# A nanobody against a GST N-terminal domain-containing protein

A valine on one strand of the target, a GST N-terminal domain-containing protein, offers a binder both backbone hydrogen bonds and a nonpolar surface. Aspartates lie near either end of this strand, and helices flank it.

Target sequence: MGRSTEMVLYQAEWCSYCARVRKKMTDLLLDYKTVNVPYSHAERHEVKAASGQTSIPVLVDGDVVLDDDDDIIPYLERKYGAGAQAAS

Starting nanobody: QVQLQESGGGLVQAGGSLRLSCTTSGFDFSSSRVSWFRQAPGEEREFVGAIGRGGGGTYYADSVKGRFTISRDNAKNTFYLQMNSLKTEDTAVYYCAAPEIPIMYARSADEYDYWGQGTQVTVSS

Structure prediction before any mutation:
Amino acid sequence: MGRSTEMVLYQAEWCSYCARVRKKMTDLLLDYKTVNVPYSHAERHEVKAASGQTSIPVLVDGDVVLDDDDDIIPYLERKYGAGAQAAS
Amino acid sequence: QVQLQESGGGLVQAGGSLRLSCTTSGFDFSSSRVSWFRQAPGEEREFVGAIGRGGGGTYYADSVKGRFTISRDNAKNTFYLQMNSLKTEDTAVYYCAAPEIPIMYARSADEYDYWGQGTQVTVSS
Repeated sequence: MGRSTEMVLYQAEWCSYCARVRKKMTDLLLDYKTVNVPYSHAERHEVKAASGQTSIPVLVDGDVVLDDDDDIIPYLERKYGAGAQAAS
Repeated sequence: QVQLQESGGGLVQAGGSLRLSCTTSGFDFSSSRVSWFRQAPGEEREFVGAIGRGGGGTYYADSVKGRFTISRDNAKNTFYLQMNSLKTEDTAVYYCAAPEIPIMYARSADEYDYWGQGTQVTVSS
């Protein structure tokens, strides 16, 4: 019986950059946990601890940490997208 | 082709300081990311810290936080590891590494595709 490694997304529902990442994860049928951050950057202790900075989105995928939706989206496509698996 | 080269290692007394350099070639420096790792004899490579794209954040392993600082110099295509308050436990070969996939950092060395040859840092008591 295998255990899944859960991806964690630091985000907020009002953040448009986060919405882009959530859409990509949905399109790829990926399971993930959200950690919602407060509006105030000074209060974003959890994302700061994970990434060394307070901007969102931040994705944690096992030992890998990414910031910036423009880096996260190609990463998800390369690692989990049809091109990564398909030879069809 | 991507190449990384570390320099600046040497022998230093405990409590001292040392600055390592990582010179890069073969990719766009402004988009590049570097992590520093170290390896003591008989140990696996251990993550030390990482720096993001220009102006991006830095992240450090707990064992070095507050003592080590990573920086970059765009004019010299060089990343730096400033090591202060050195301890004998910091003795290791230090490596800079870069991933092919544009991640911020990974704790596992297996996620990095390009490595320098390493530079020895020895901290004497």

All structures and binding changes described here come from computational prediction, not laboratory measurement. Numbering is sequential along each chain and follows no antibody scheme. Residues belong to the nanobody unless marked as the target's.

In the starting model, CDR3 runs along the strand, with M104 and Y105 hydrogen bonded, backbone to backbone, to that valine, target V65. R33 in CDR1 and R53 in CDR2 reach the target's nearby aspartates. This design is the first running best.

## Design 1: I101T

I101T is predicted to be binding-neutral. In CDR3, I101 rests against Y75 and R78 on a target helix, and the smaller, more polar threonine keeps only the contact with target R78. Elsewhere, Y59 settles against target A50, while R107 gains a hydrogen bond to the backbone of target G62 and a salt bridge with target D63. These gains may offset the lost packing. Isoleucine is retained.

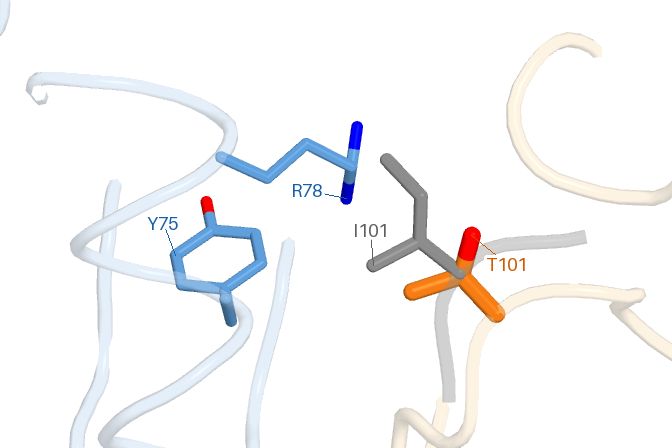
I101T beside target Y75 and R78, with the old side chain gray, the new one orange and target residues blue. Throughout, dashed lines are the polar contacts of just the one model drawn; only those that persist from model to model count as bonds in the text.

## Design 2: M104W

For M104W, the predicted call on binding is far worse. Besides pairing with the backbone of target V65, this CDR3 methionine lies against target S51, V65, L66 and D67. The variant cannot be placed reliably on the target. A rigid indole probably cannot follow the contour that a slender, flexible methionine fits. M104 stays.

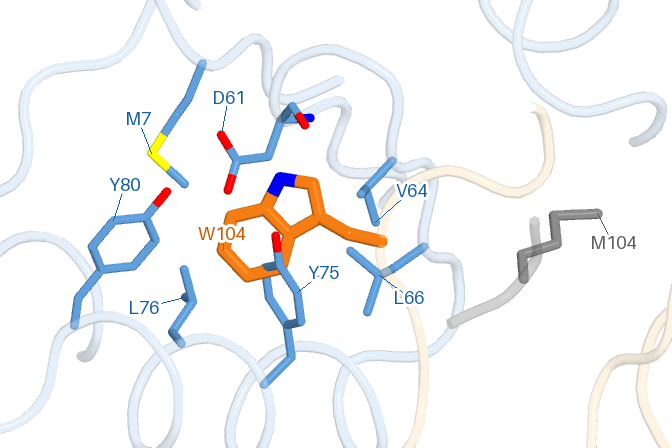
M104W laid onto the earlier design's pose, with target M7, D61, V64, L66, Y75, L76 and Y80.

## Design 3: I103Y

I103Y against the running best gives a large advantage in predicted binding to the running best. I103, in CDR3, occupies a hydrophobic patch formed by target V64 and L66 on the strand and target Y75 on the helix. The tyrosine variant has no dependable pose, plausibly because a longer side chain with a polar tip fits this patch poorly. It is set aside.

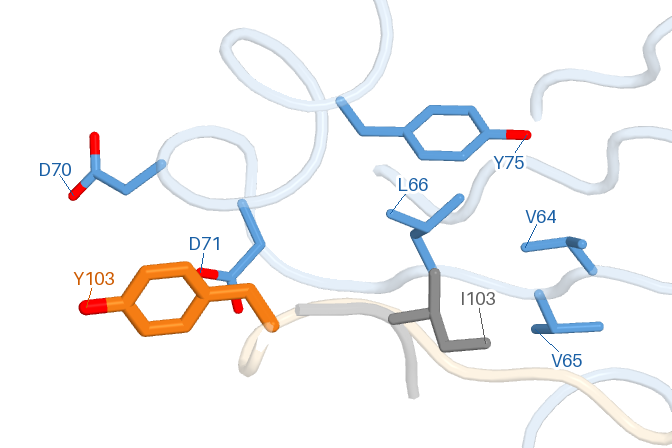
I103Y laid onto the earlier design's pose, with target V64, V65, L66, D70, D71 and Y75.

## Design 4: R53P

Under R53P, predicted affinity for the target goes down sharply. R53 makes a salt bridge from CDR2 to target D71, and with proline the arrangement of the complex becomes uncertain. Proline removes the positive charge and constrains the backbone, either of which could account for the loss. The running best is unchanged.

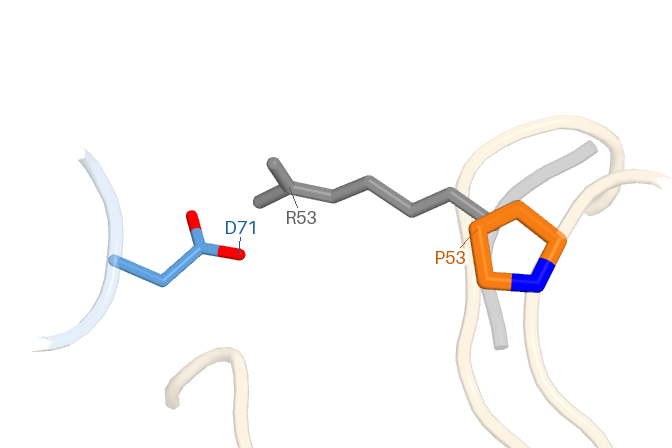
R53P beside target D71.

## Design 5: Y59D+P102Q

If Y59D+P102Q is made, binding is expected to be much poorer. Y59 in CDR2 only grazes target A49, A50, S51 and G52, while P102 in CDR3 sits against target D71. No trustworthy pose emerges for the variant. Glutamine may loosen a loop that proline stiffens, and aspartate brings negative charge toward an acidic site, but the effects cannot be separated. Neither substitution is kept.

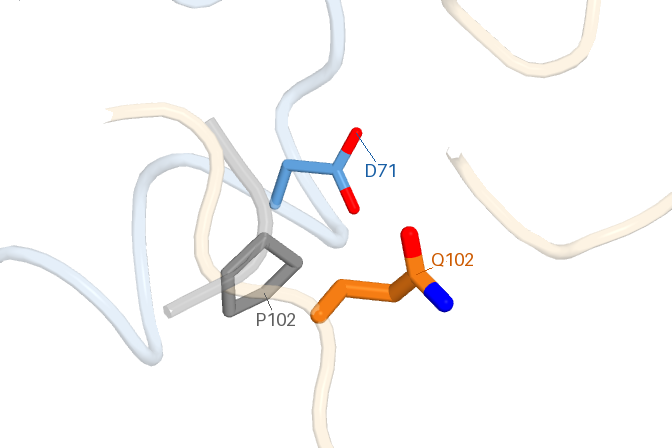
P102Q beside target D71.

## Design 6: R107L

The R107L variant is predicted to bind the target better. In CDR3, R107 shares a backbone hydrogen bond with target D63, a loop residue just before the strand. Leucine preserves that bond and also nestles against the same aspartate. The added packing may explain the gain, suggesting that close fit counts for more here than opposite charge. This variant becomes the running best.

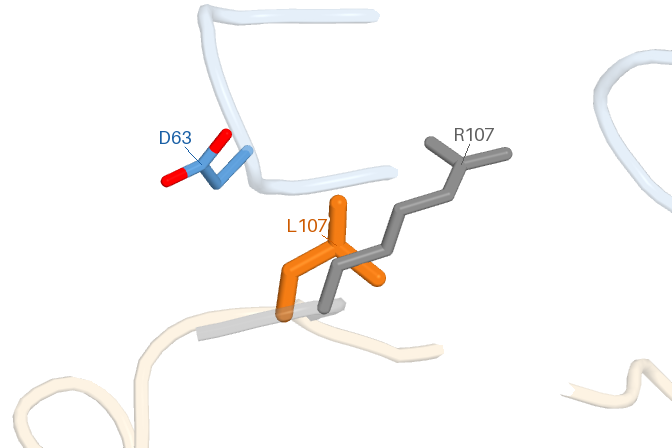
R107L beside target D63.

## Design 7: R33Y+Y105L

R33Y+Y105L is a large loss for predicted binding. R33 in CDR1 forms salt bridges with target D67 and D71. Y105 in CDR3 hydrogen bonds to the backbone of target A50, and both pairs with and leans on target V65. The variant's placement is unresolved. Tyrosine lacks arginine's charge, and leucine lacks tyrosine's ring and hydroxyl, but this design cannot apportion the loss between them. Both substitutions are dropped.

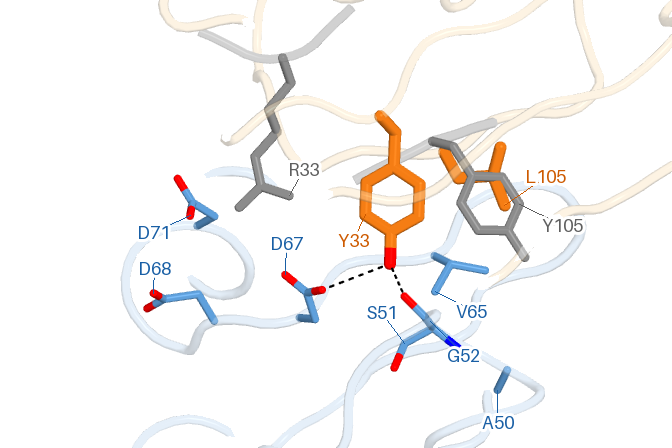
R33Y+Y105L with target A50, S51, G52, V65, D67, D68 and D71.

## Design 8: S108R

For S108R, the computed call on binding is worse. S108 in CDR3 merely brushes target D63. Arginine presses against that residue without forming a salt bridge, and M104 loses its packing against target V65. The larger side chain may shift the loop, although these contacts do not establish the cause. Serine remains.

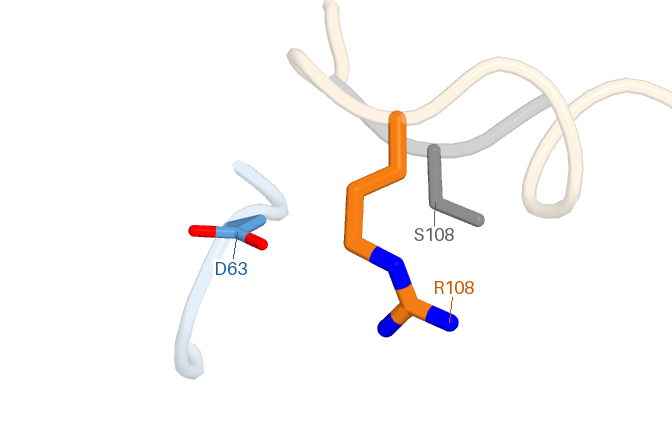
S108R beside target D63.

## Design 9: D113L

D113L against the running best is a tie in predicted binding. In the running best, D113, late in CDR3, forms a salt bridge with target R78, whereas leucine makes no lasting contact with the target. The bridge therefore seems to contribute little, as is common for ion pairs that must compete with water. The substitution is not carried forward.

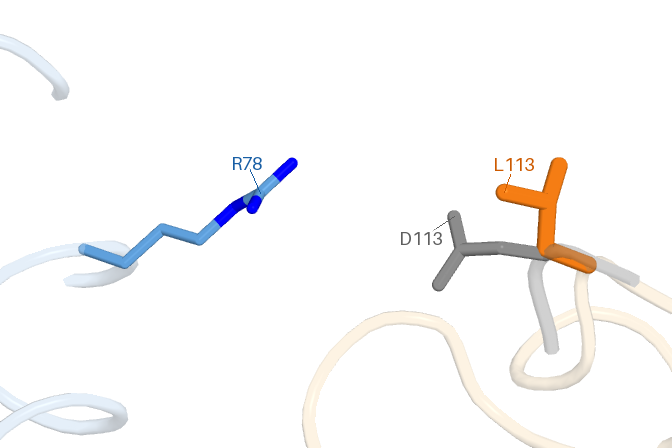
D113L beside target R78.

## Design 10: Y105G

Under Y105G, modelled affinity goes down steeply. Glycine removes the CDR3 side chain that lies on target V65 and reaches the backbone of target A50, and the variant has no reliable pose. Backbone pairing with target V65 remains chemically possible, so the loss probably reflects the missing ring and hydroxyl, a more flexible loop, or both. Y105 is retained.

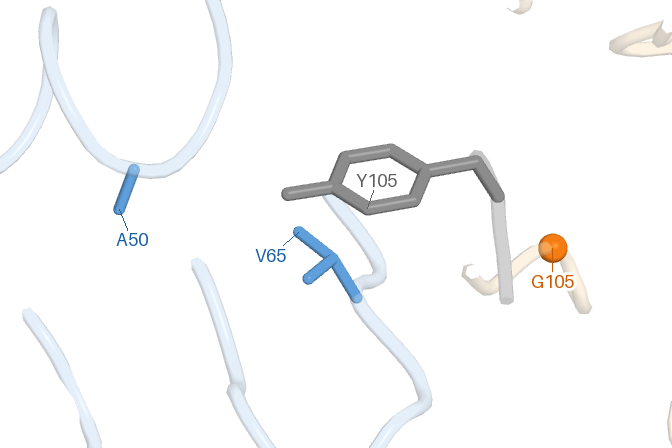
Y105G laid onto the earlier design's pose, with target A50 and V65.

## Design 11: M104Y

If M104Y is made, binding is predicted to be far poorer. In the running best, M104 fits against target S51, V65 and D67 while its backbone pairs with the strand. Tyrosine, like tryptophan, leaves the bound arrangement in doubt. Together they suggest that this CDR3 position has no room for a rigid aromatic ring. Methionine again stays.

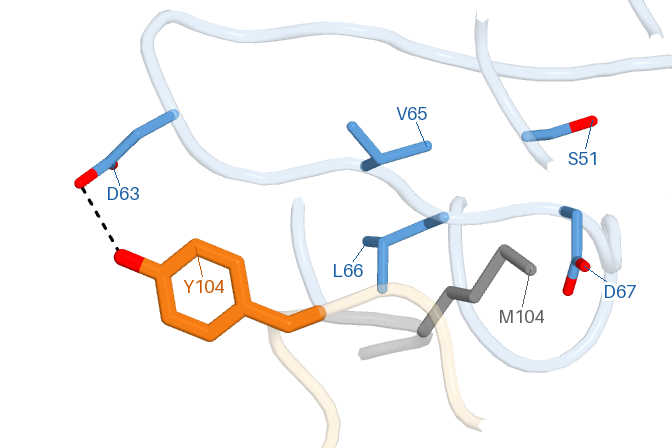
M104Y with target S51, D63, V65, L66 and D67.

## Design 12: R53K

The R53K variant is computed to bind the target better. In the running best, R53 forms salt bridges with target D68 and D71. Lysine keeps these and adds packing against target D68, so its smaller charged group may sit more comfortably between CDR2 and the aspartates. Elsewhere, Y59 gains packing against target A50 and M104 loses it against target V65. That same loss accompanies S108R, so it is unlikely to decide an outcome alone. R53K joins R107L in the running best.

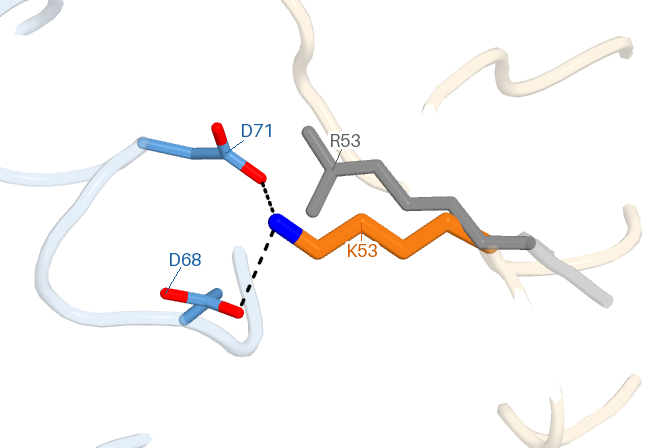
R53K beside target D68 and D71.

## Design 13: R33S+D110S

R33S+D110S is a gain for predicted binding. Serine at position 33 in CDR1 gives up the salt bridges with target D67 and D71 and finds no stable contact in their place. Position 110 in CDR3 has no persistent target contact before or after. The contacts do not explain the gain, and neither substitution can be credited alone. Both enter the running best.

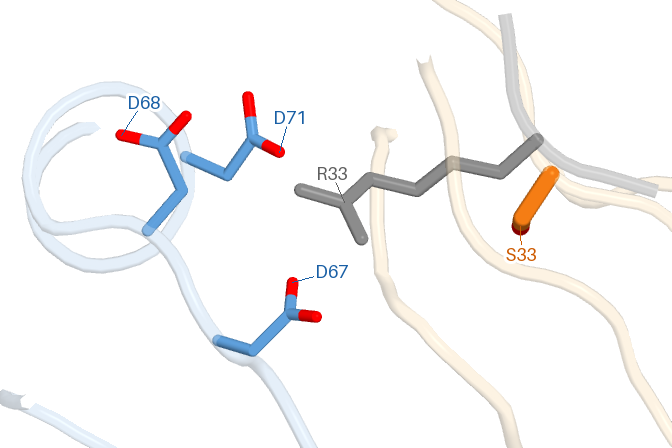
R33S with target D67, D68 and D71.

## Design 14: L107R

For L107R, the predicted call is no real difference in binding. The restored CDR3 arginine keeps the backbone hydrogen bond with target D63 and now also lies against that residue, as leucine does. This fits the inference that the packing matters more than which side chain supplies it. L107 stays.

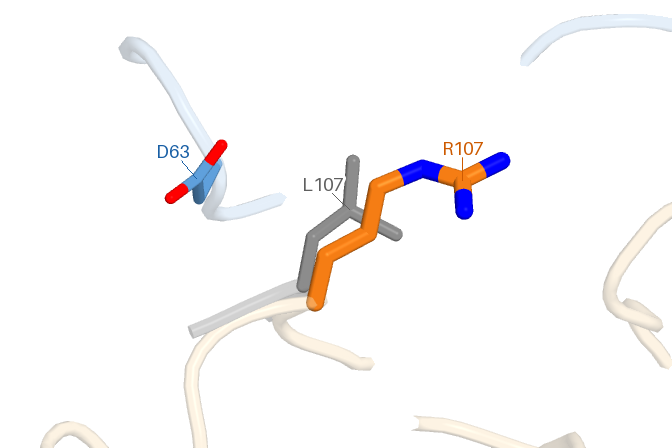
L107R beside target D63.

## Design 15: K53R

K53R against the running best leaves the advantage in predicted binding with the running best. Arginine still bridges from CDR2 to target D68 and D71, but loses lysine's packing against target D68. Since the charge is unchanged, the repeated preference for lysine probably reflects shape. K53 is kept.

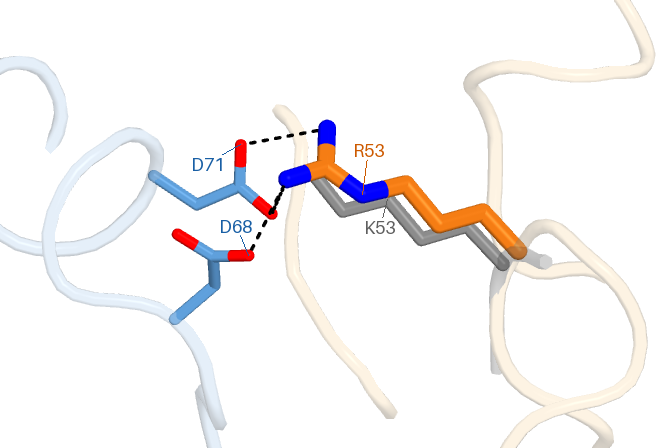
K53R beside target D68 and D71.

## Design 16: S108D

Under S108D, predicted affinity holds steady. The CDR3 serine only skims target D63, and aspartate makes no sustained target contact. With aspartate tolerated and arginine disfavored, small size appears to matter more here than complementary charge. The running best keeps serine.

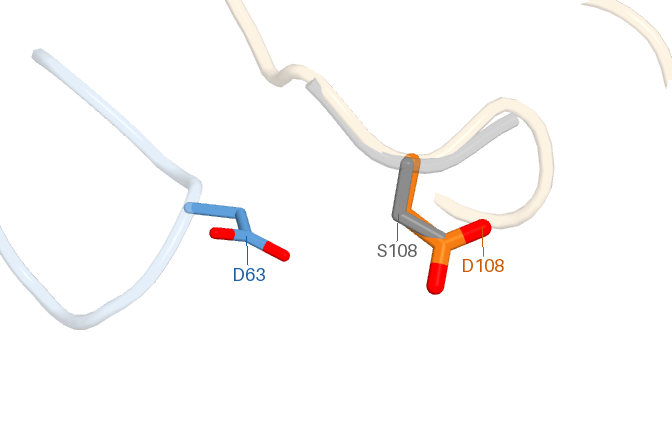
S108D beside target D63.

## The best design

The overall best carries R33S+R53K+R107L+D110S. It is predicted to bind far better than the starting nanobody, and its interface is modelled with confidence.

Final sequence: QVQLQESGGGLVQAGGSLRLSCTTSGFDFSSSSVSWFRQAPGEEREFVGAIGKGGGGTYYADSVKGRFTISRDNAKNTFYLQMNSLKTEDTAVYYCAAPEIPIMYALSASEYDYWGQGTQVTVSS

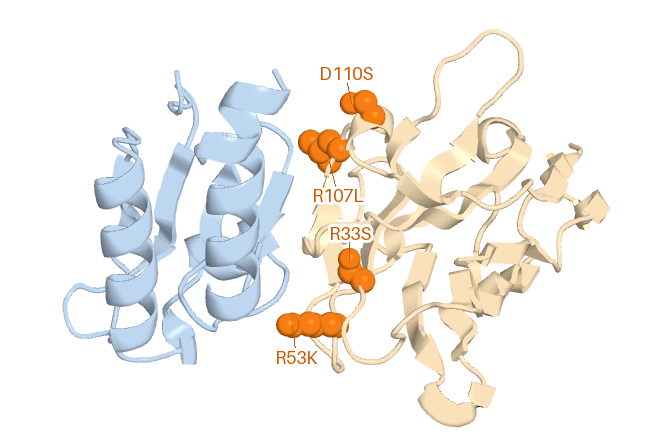
The whole final complex, with the target pale blue, the binder pale orange and the side chains that differ from the start as orange spheres.

## What this target wants from a binder

The predictions favor a CDR3 that pairs its backbone with target V65 and D63, with positions 103 to 105 carrying the interface. They prefer a branched aliphatic isoleucine at 103 for the hydrophobic patch, a flexible methionine at 104, and a tyrosine at 105 that reaches the backbone of target A50. In CDR2, they favor a positive charge at 53 facing target D68 and D71, with lysine ahead of arginine.

The margins appear more forgiving. Position 107 is served by leucine, or by arginine when it packs equally well, while threonine at 101 and leucine at 113 are tolerated. The salt bridges of R33 are dispensable, at least when R33S accompanies D110S.

The predictions argue against large aromatic side chains at 103 or 104, glycine at 105, proline at 53 and arginine at 108. They also disfavor Y59D+P102Q and R33Y+Y105L, each judged only as a pair.